User: The target is the CarD-like/TRCF RNAP-interacting domain-containing protein from Chloroflexota bacterium.

Target sequence: MNVNINPLLGAWPGSSCRGYPWRWPGVTWKEGEMEAAFAYPIGSKVVHPNYGAGIVVGIEEKSIGQASLSYYIIALPSMQLMVPVHRAEALGLRLIGLPANLRAALRGCCELAGEIPNTQDHFARRAALDERLKSGSFERVAAVVRHLYLAHAQRPLSAADHQLLDRGMEILASEFALASDQEMTQAKEEIVQLLTEMRQDTQQA

Starting nanobody, numbered sequentially along its chain: EVQLVESGGGVVQPGGSLRLSCVASRITISKLFVAWYRQTPGNQRDWLATIIRNGNTNYADSVKGRFTVSRDNAKNTVYLQMNSLRPEDTALYYCRDLSSVYWGQGTLVTVSS

Co-folded model of the target and the binder:
Amino acid sequence: MNVNINPLLGAWPGSSCRGYPWRWPGVTWKEGEMEAAFAYPIGSKVVHPNYGAGIVVGIEEKSIGQASLSYYIIALPSMQLMVPVHRAEALGLRLIGLPANLRAALRGCCELAGEIPNTQDHFARRAALDERLKSGSFERVAAVVRHLYLAHAQRPLSAADHQLLDRGMEILASEFALASDQEMTQAKEEIVQLLTEMRQDTQQA
Amino acid sequence: EVQLVESGGGVVQPGGSLRLSCVASRITISKLFVAWYRQTPGNQRDWLATIIRNGNTNYADSVKGRFTVSRDNAKNTVYLQMNSLRPEDTALYYCRDLSSVYWGQGTLVTVSS
């Protein structure tokens, strides 16, 4: 006989077993004292606005002076980050996007390009692009990458703009690869496809 | 379906040692991020340790230095070696694949004289 129930949320049924109505084949513990101790529990897939996507693999305390602070330990492909729990949202940490939503953002919801300054001051334009890369928004980063990718298709980018393109692509790919369970190379290829394919088949009649 | 099965629990005296096993079926364990938890009655499950795909490990402060996670790919098993056990380590112990929401039955460890 199966226990089910809303997991009884951890009810302990004593020594009764199957047969009638026994619900648990063994010991059952309560679901949660519901202490929402951490917004990103172990196993969460998260995105850091500067370092990209990773998985929370630990929560550790460190003593700093007389204070004890908790840190998320986030595993990235080539490093681990320590992010203070109490500042995680202020630092821009967030949950990873769903694959379908990320694909939608890549396909067509990136018309924020009109918000990139149309200025001859290359320094100001690059600063605006850089700010968007640091925003933590997949959509805003995608808009920058699309903008620079399409410009590159027409003319060689400056070294500085090429660095912005490469950073933007790494940010997008780290999240998209983790969300879709792909290798980085495959993720980058799909990102380029989605950023460019639909807009180009519009008839010019 | 991917399932991790815990085993190796039992009764030990304070100061003793015990090794728990977490055996994977239907998937290669080195592809998983595997975490150990424990739970006492009336409390939520507490995270203890994680081993990730490249073999790196992380530990909760409460068990650092006493517990060690290791992995044997040939046996498709993750182990939790528990040393210097204390009565407060008495709990139901679980291993979980971090990409899954499912929990096994757990294995009971009792530390008592």

All structures and binding outcomes here come from computation rather than experiment.

What happens with tyrosine in place of the binder's Asn58 and aspartate in place of Val101?

Expert: Predicted binding is far stronger, and this becomes the running best. In CDR2, Asn58 hydrogen-bonds to the target's Glu60 and Gln80, whereas Tyr58 rests against Val57, Glu60 and Ile73. As the pose shifts, the binder's Ile52 and Asn56 reach Gln80, and its Tyr59 backbone hydrogen-bonds to Glu60. Covering nonpolar surface with a ring plausibly helps, but Asp101 in CDR3 may contribute too, despite making no lasting contact.

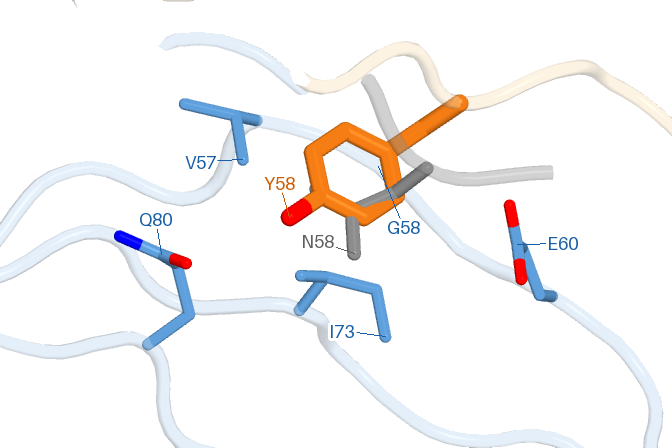
Tyrosine in place of Asn58 near target Val57, Glu60 and Ile73, with the old side chain gray, the new orange and target residues blue. Here and below, any dashes link polar atoms that lie close in one sampled model; the text goes by what most predictions agree on, which may be fewer bonds.

User: Next, tryptophan in place of Tyr58 and histidine in place of Tyr59?

Expert: The pair ranks about the same, so the running best stays. Trp58 keeps tyrosine's partners and adds the target's Gln80, while His59 lacks the backbone hydrogen bond to Glu60. Position 58 apparently has room for a larger ring, though a gain and a loss could be cancelling.

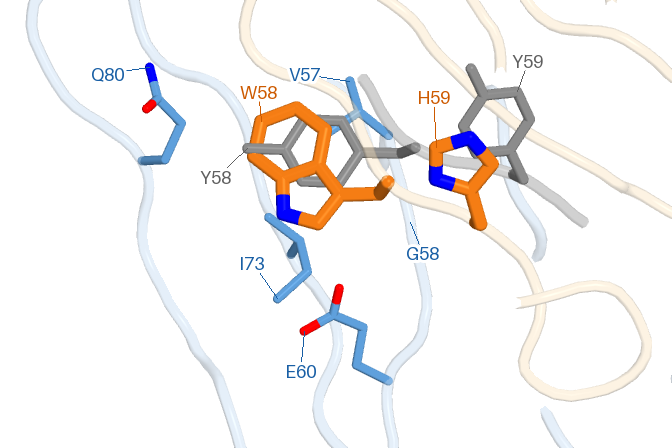
Tryptophan in place of Tyr58 and histidine in place of Tyr59, with target Val57, Glu60, Ile73 and Gln80.

User: What about tryptophan in place of Phe33, proline in place of Thr50 and phenylalanine in place of Ile52?

Expert: This step is expected to reduce affinity sharply and is dropped. In the running best, Phe33 of CDR1 and Thr50 and Ile52 of CDR2 all touch the target's Val57, with Thr50 also hydrogen-bonding to its backbone. The variant has no reliable pose. Larger rings may crowd this cluster, and proline may distort the binder's strand.

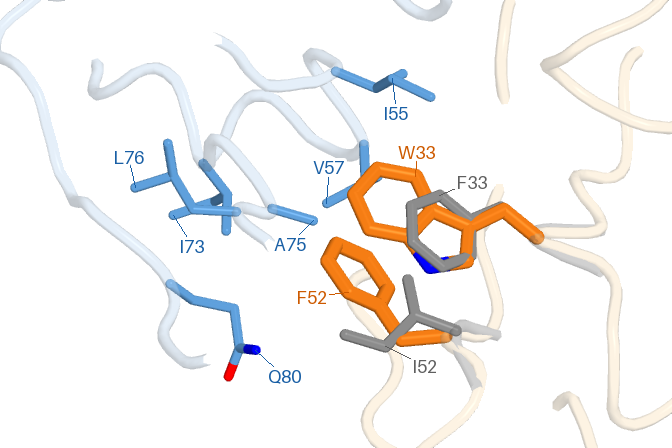
Tryptophan in place of Phe33 and phenylalanine in place of Ile52, overlaid on the earlier pose near target Ile55, Val57 and Gln80.

User: In CDR3, how do histidine in place of Arg96, proline in place of Leu98 and leucine in place of Ser99 fare?

Expert: They rank far worse. Arg96 and Ser99 only graze the target, but Leu98 covers its Ile42, Gly43, Ile55 and Val57. Proline could sacrifice that coverage and bend the loop, although the variant's placement is too uncertain to tell.

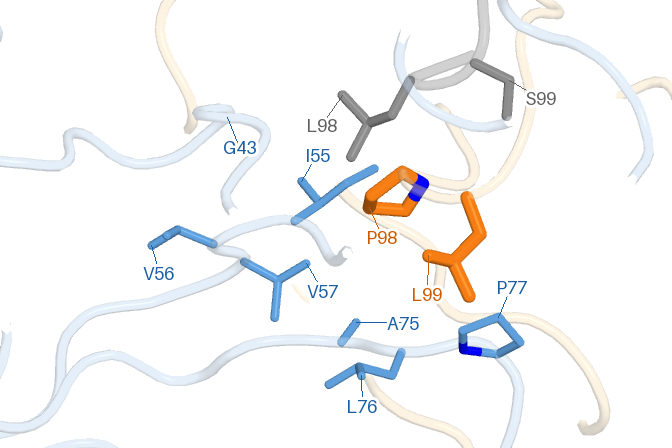
Proline in place of Leu98 and leucine in place of Ser99, with target Gly43, Ile55 and Val57.

User: And tyrosine in place of Ile52, phenylalanine in place of Tyr59 and leucine in place of Ser99?

Expert: Predicted binding is much weaker, with no dependable model of the complex. Ile52 normally fits against the target's Val57 and Gln80, where a ring may be too bulky. Phenylalanine could in principle keep Tyr59's backbone bond, but neither it nor Leu99 can be cleared.

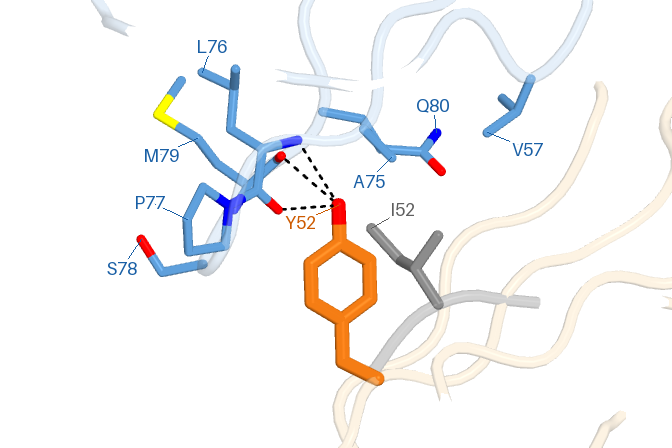
Tyrosine in place of Ile52, with target Val57, Ala75 and Gln80.

User: What comes of isoleucine in place of Phe33 and histidine in place of Thr50?

Expert: The step is computed to be strongly unfavorable. Phe33 spans the target's Ile55, Val57 and Ala75, while Ile33, in a different pose, just brushes Ala75. His50 touches Val57 and Ala75 but lacks threonine's hydrogen bond. Either loss could matter.

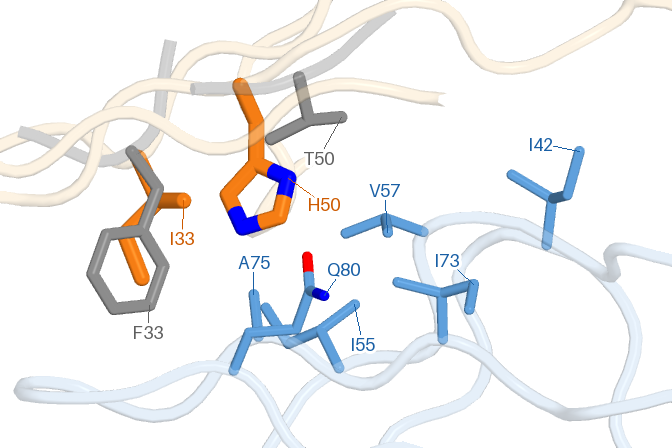
Histidine in place of Thr50 and isoleucine in place of Phe33, with target Ile55, Val57 and Ala75.

User: How about tryptophan in place of Phe33, tryptophan in place of Tyr59 and asparagine in place of Arg96?

Expert: These are predicted to weaken binding greatly, and no trustworthy pose emerges. Trp33 may be oversized for the target's Ile55 and Val57 patch, and Asn96 may be too short to reach Ile42. The three effects cannot be separated.

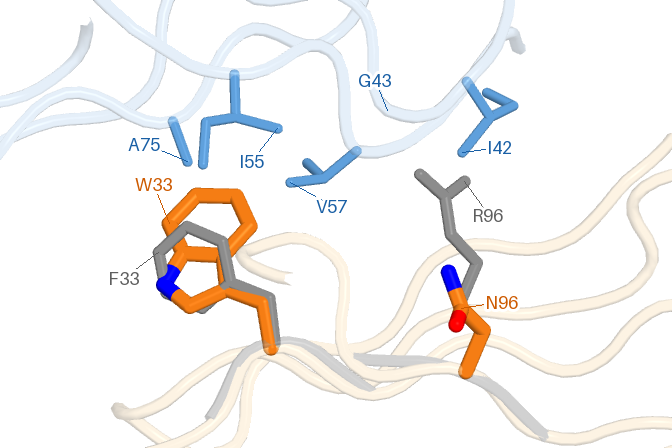
Tryptophan in place of Phe33 and asparagine in place of Arg96, overlaid on the earlier pose near target Ile42, Ile55 and Val57.

User: Suppose the binder has arginine in place of Thr50 and histidine in place of Tyr58?

Expert: It ranks far worse and cannot be placed with confidence. Arginine puts a long, charged side chain where compact threonine meets the target's Val57. Histidine offers Val57 and Ile73 a smaller, more polar ring. Both seem poorly suited to this nonpolar surface.

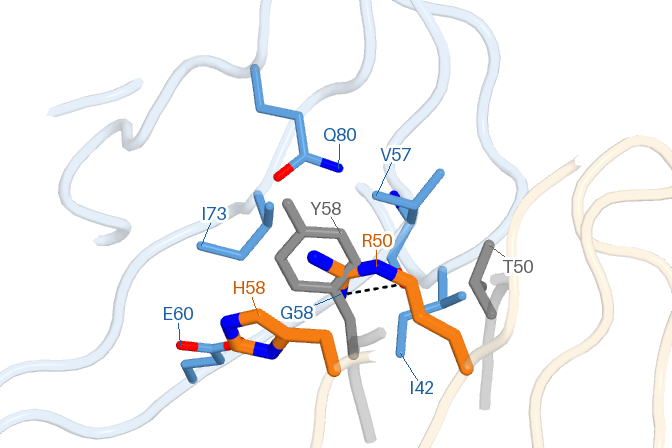
Arginine in place of Thr50 and histidine in place of Tyr58, with target Val57, Glu60 and Ile73.

User: What do phenylalanine in place of Tyr58 and glutamate in place of Leu98 do?

Expert: Together they are expected to reduce affinity severely. Phe58 removes only a hydroxyl, whereas Glu98 brings a charge to where leucine meets the target's Ile42, Ile55 and Val57. Glutamate is the likelier cause on chemical grounds, but there is no credible pose to check.

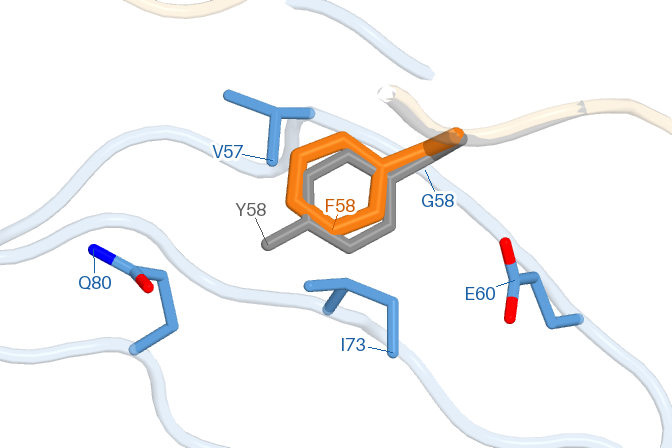
Phenylalanine in place of Tyr58, overlaid on the earlier pose near target Val57, Glu60 and Ile73.

User: Within CDR2, what about phenylalanine in place of Asn54, serine in place of Thr57 and leucine in place of Tyr59?

Expert: Predicted binding is far weaker. Position 54 trades a faint contact with the target's Gln80 for one with Pro77, and binder positions 57 and 59 lose touch with Glu60. The pose shifts, breaking Asn56's hydrogen bond to Gln80. New framework contacts with the target's Trp29 and Met34 apparently do not compensate.

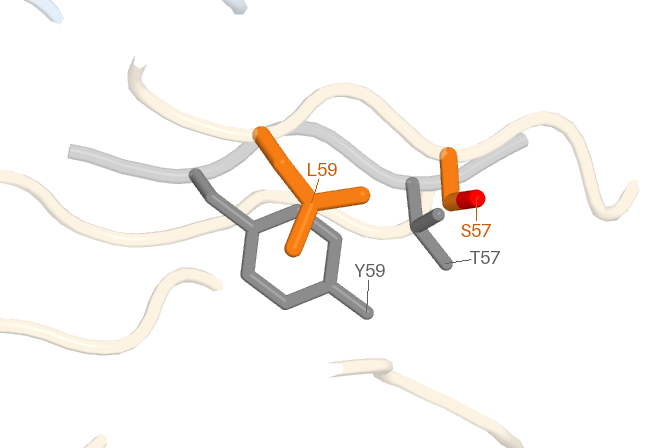
Leucine in place of Tyr59 and serine in place of Thr57, with no target residue close enough to draw.

User: And leucine in place of Ile29, with valine in place of Asp101?

Expert: That ranks worse, and the pose changes. Neither binder position, in CDR1 or CDR3, holds a steady contact before or after, so contacts do not explain the result. Restoring the original valine may undo a benefit of Asp101, but Leu29 could equally be responsible.

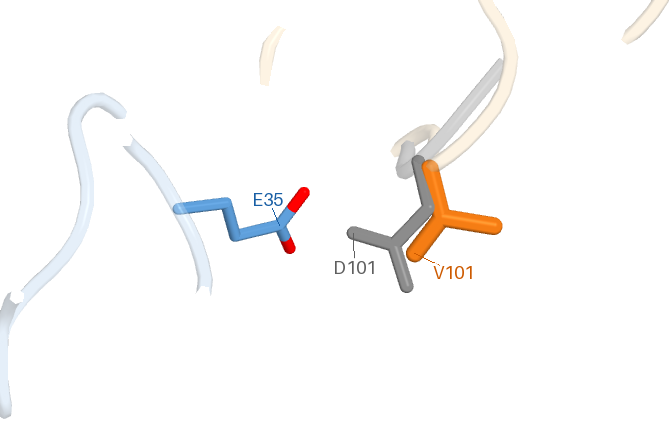
Valine in place of Asp101 near target Glu35, with the old binder overlaid on the new pose.

User: How do glutamine in place of Tyr59 and asparagine in place of Arg96 compare?

Expert: They are computed to be highly unfavorable, leaving the pose unresolved. Tyr59 bonds to the target's Glu60 only through its backbone, and Arg96 lightly touches Ile42 and Gly43. Such modest contacts hardly explain the drop, so these side chains may help shape the binder itself.

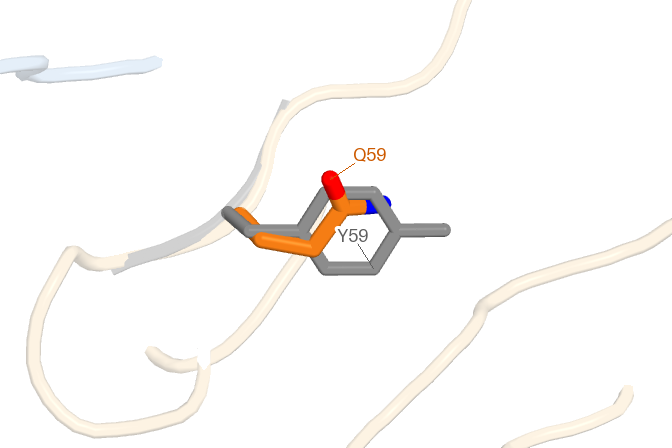
Glutamine in place of Tyr59, overlaid on the earlier pose, with no target residue close enough to draw.

User: What follows from leucine in place of Thr50, phenylalanine in place of Tyr58 and histidine in place of Leu98?

Expert: The combination is predicted to weaken binding substantially. In a different pose, Leu50 touches the target's Ile55 and has no hydrogen bond to Val57, while Phe58 moves to Ala75, Leu76 and Pro77. His98 bonds to the Val56 backbone but gives up Ile42 and Ile55. The new contacts seem a poor trade for the arrangement around Val57.

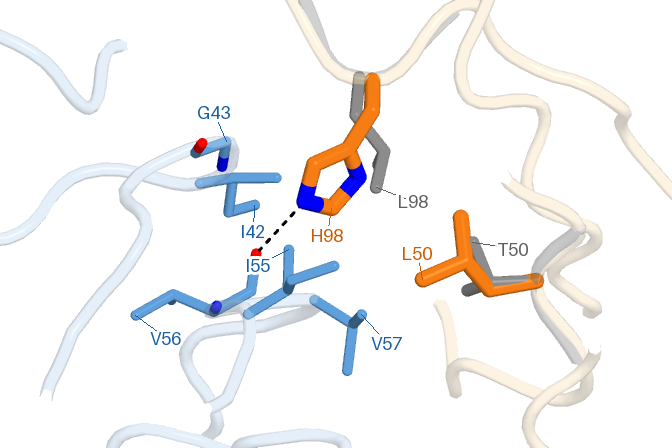
Histidine in place of Leu98 and leucine in place of Thr50 near target Ile55, Val56 and Val57, with the old binder overlaid on the new pose.

User: What about tyrosine in place of Phe33, isoleucine in place of Ser99 and arginine in place of Ser100?

Expert: This step is expected to enhance affinity, and all three substitutions join the running best. Tyr33 keeps phenylalanine's contacts with the target's Ile55, Val57 and Ala75. Where Ser99 made only glancing contact, Ile99 leans on Ile55 and forms a backbone hydrogen bond to Lys45. Arg100 makes a salt bridge with the target's Asp181 from a previously unengaged position.

The pose shifts, so the binder's Arg96 bonds to the Ile42 backbone, while Tyr58 and Tyr59 release Glu60. The added CDR3 contacts plausibly explain the gain, though no substitution is tested alone.

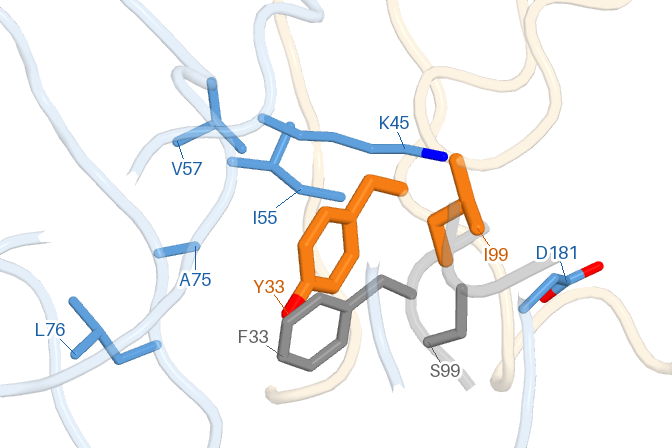
Tyrosine in place of Phe33 and isoleucine in place of Ser99, with target Lys45, Ile55, Val57 and Asp181.

User: From there, phenylalanine in place of Ile99 and threonine in place of Arg100?

Expert: Predicted binding is much weaker, so the running best stands. In a different pose, Phe99 spreads over a patch including the target's Ile55, Leu76 and Leu178, but the Lys45 hydrogen bond is gone. Thr100 loses the Asp181 salt bridge. Broader nonpolar contact apparently cannot replace these polar links.

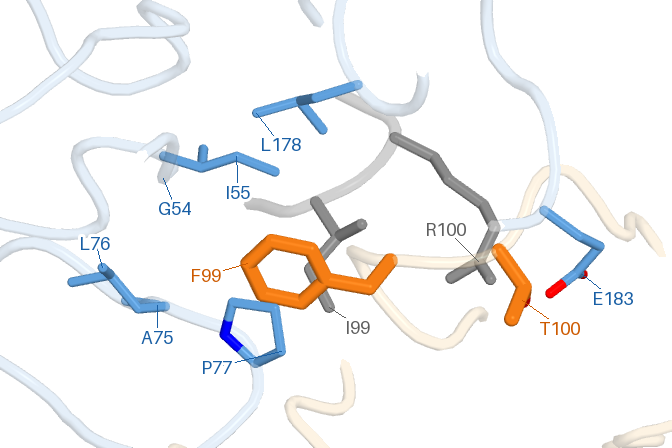
Phenylalanine in place of Ile99 and threonine in place of Arg100, with target Ile55, Leu76 and Leu178.

User: And valine in place of Tyr33, serine in place of Ile52 and glutamate in place of Arg96?

Expert: The variant ranks far worse, with no convincing pose. The two smaller side chains probably leave the target's Val57 less covered. Glutamate also reverses the charge at position 96 and cannot donate arginine's hydrogen bond to the Ile42 backbone.

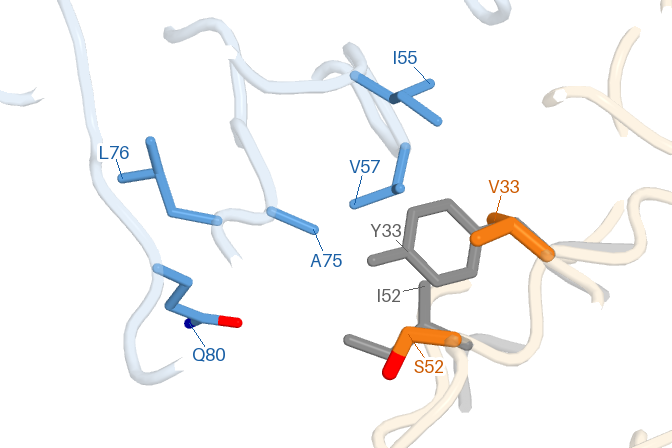
Valine in place of Tyr33 and serine in place of Ile52, with target Ile55, Val57 and Gln80.

User: Which design is best overall, and what does this target want?

Expert: The best carries Tyr33, Tyr58, Ile99, Arg100 and Asp101. It ranks far better than the start, and its interface is confidently predicted.

Its sequence: EVQLVESGGGVVQPGGSLRLSCVASRITISKLYVAWYRQTPGNQRDWLATIIRNGNTYYADSVKGRFTVSRDNAKNTVYLQMNSLRPEDTALYYCRDLIRDYWGQGTLVTVSS

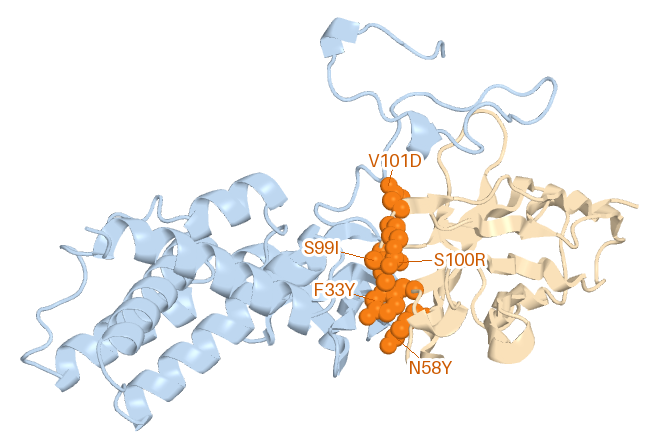
The final complex, with the target pale blue, the binder pale orange and side chains that differ from the start as orange spheres.

The predictions favor covering the target's nonpolar strand surface around Ile55 and Val57. On the binder, that means phenylalanine or tyrosine at 33, tyrosine or perhaps tryptophan at 58, and aliphatic Ile52, Leu98 and Ile99. Small, polar Thr50 secures the Val57 backbone.

Around that core, they favor Arg96 bonding to the target's Ile42 backbone, Asn56 and Tyr58 bonding to Gln80, and Arg100 pairing with Asp181. The framework extends the interface, with Trp47 against the target's Ile42 and Gln39 and Leu92 against Trp29.

They disfavor replacing Thr50, putting proline or polar residues at 98, substantially resizing 33 or 52, and removing Arg96. Every step combines substitutions, so these preferences remain inferences about individual positions.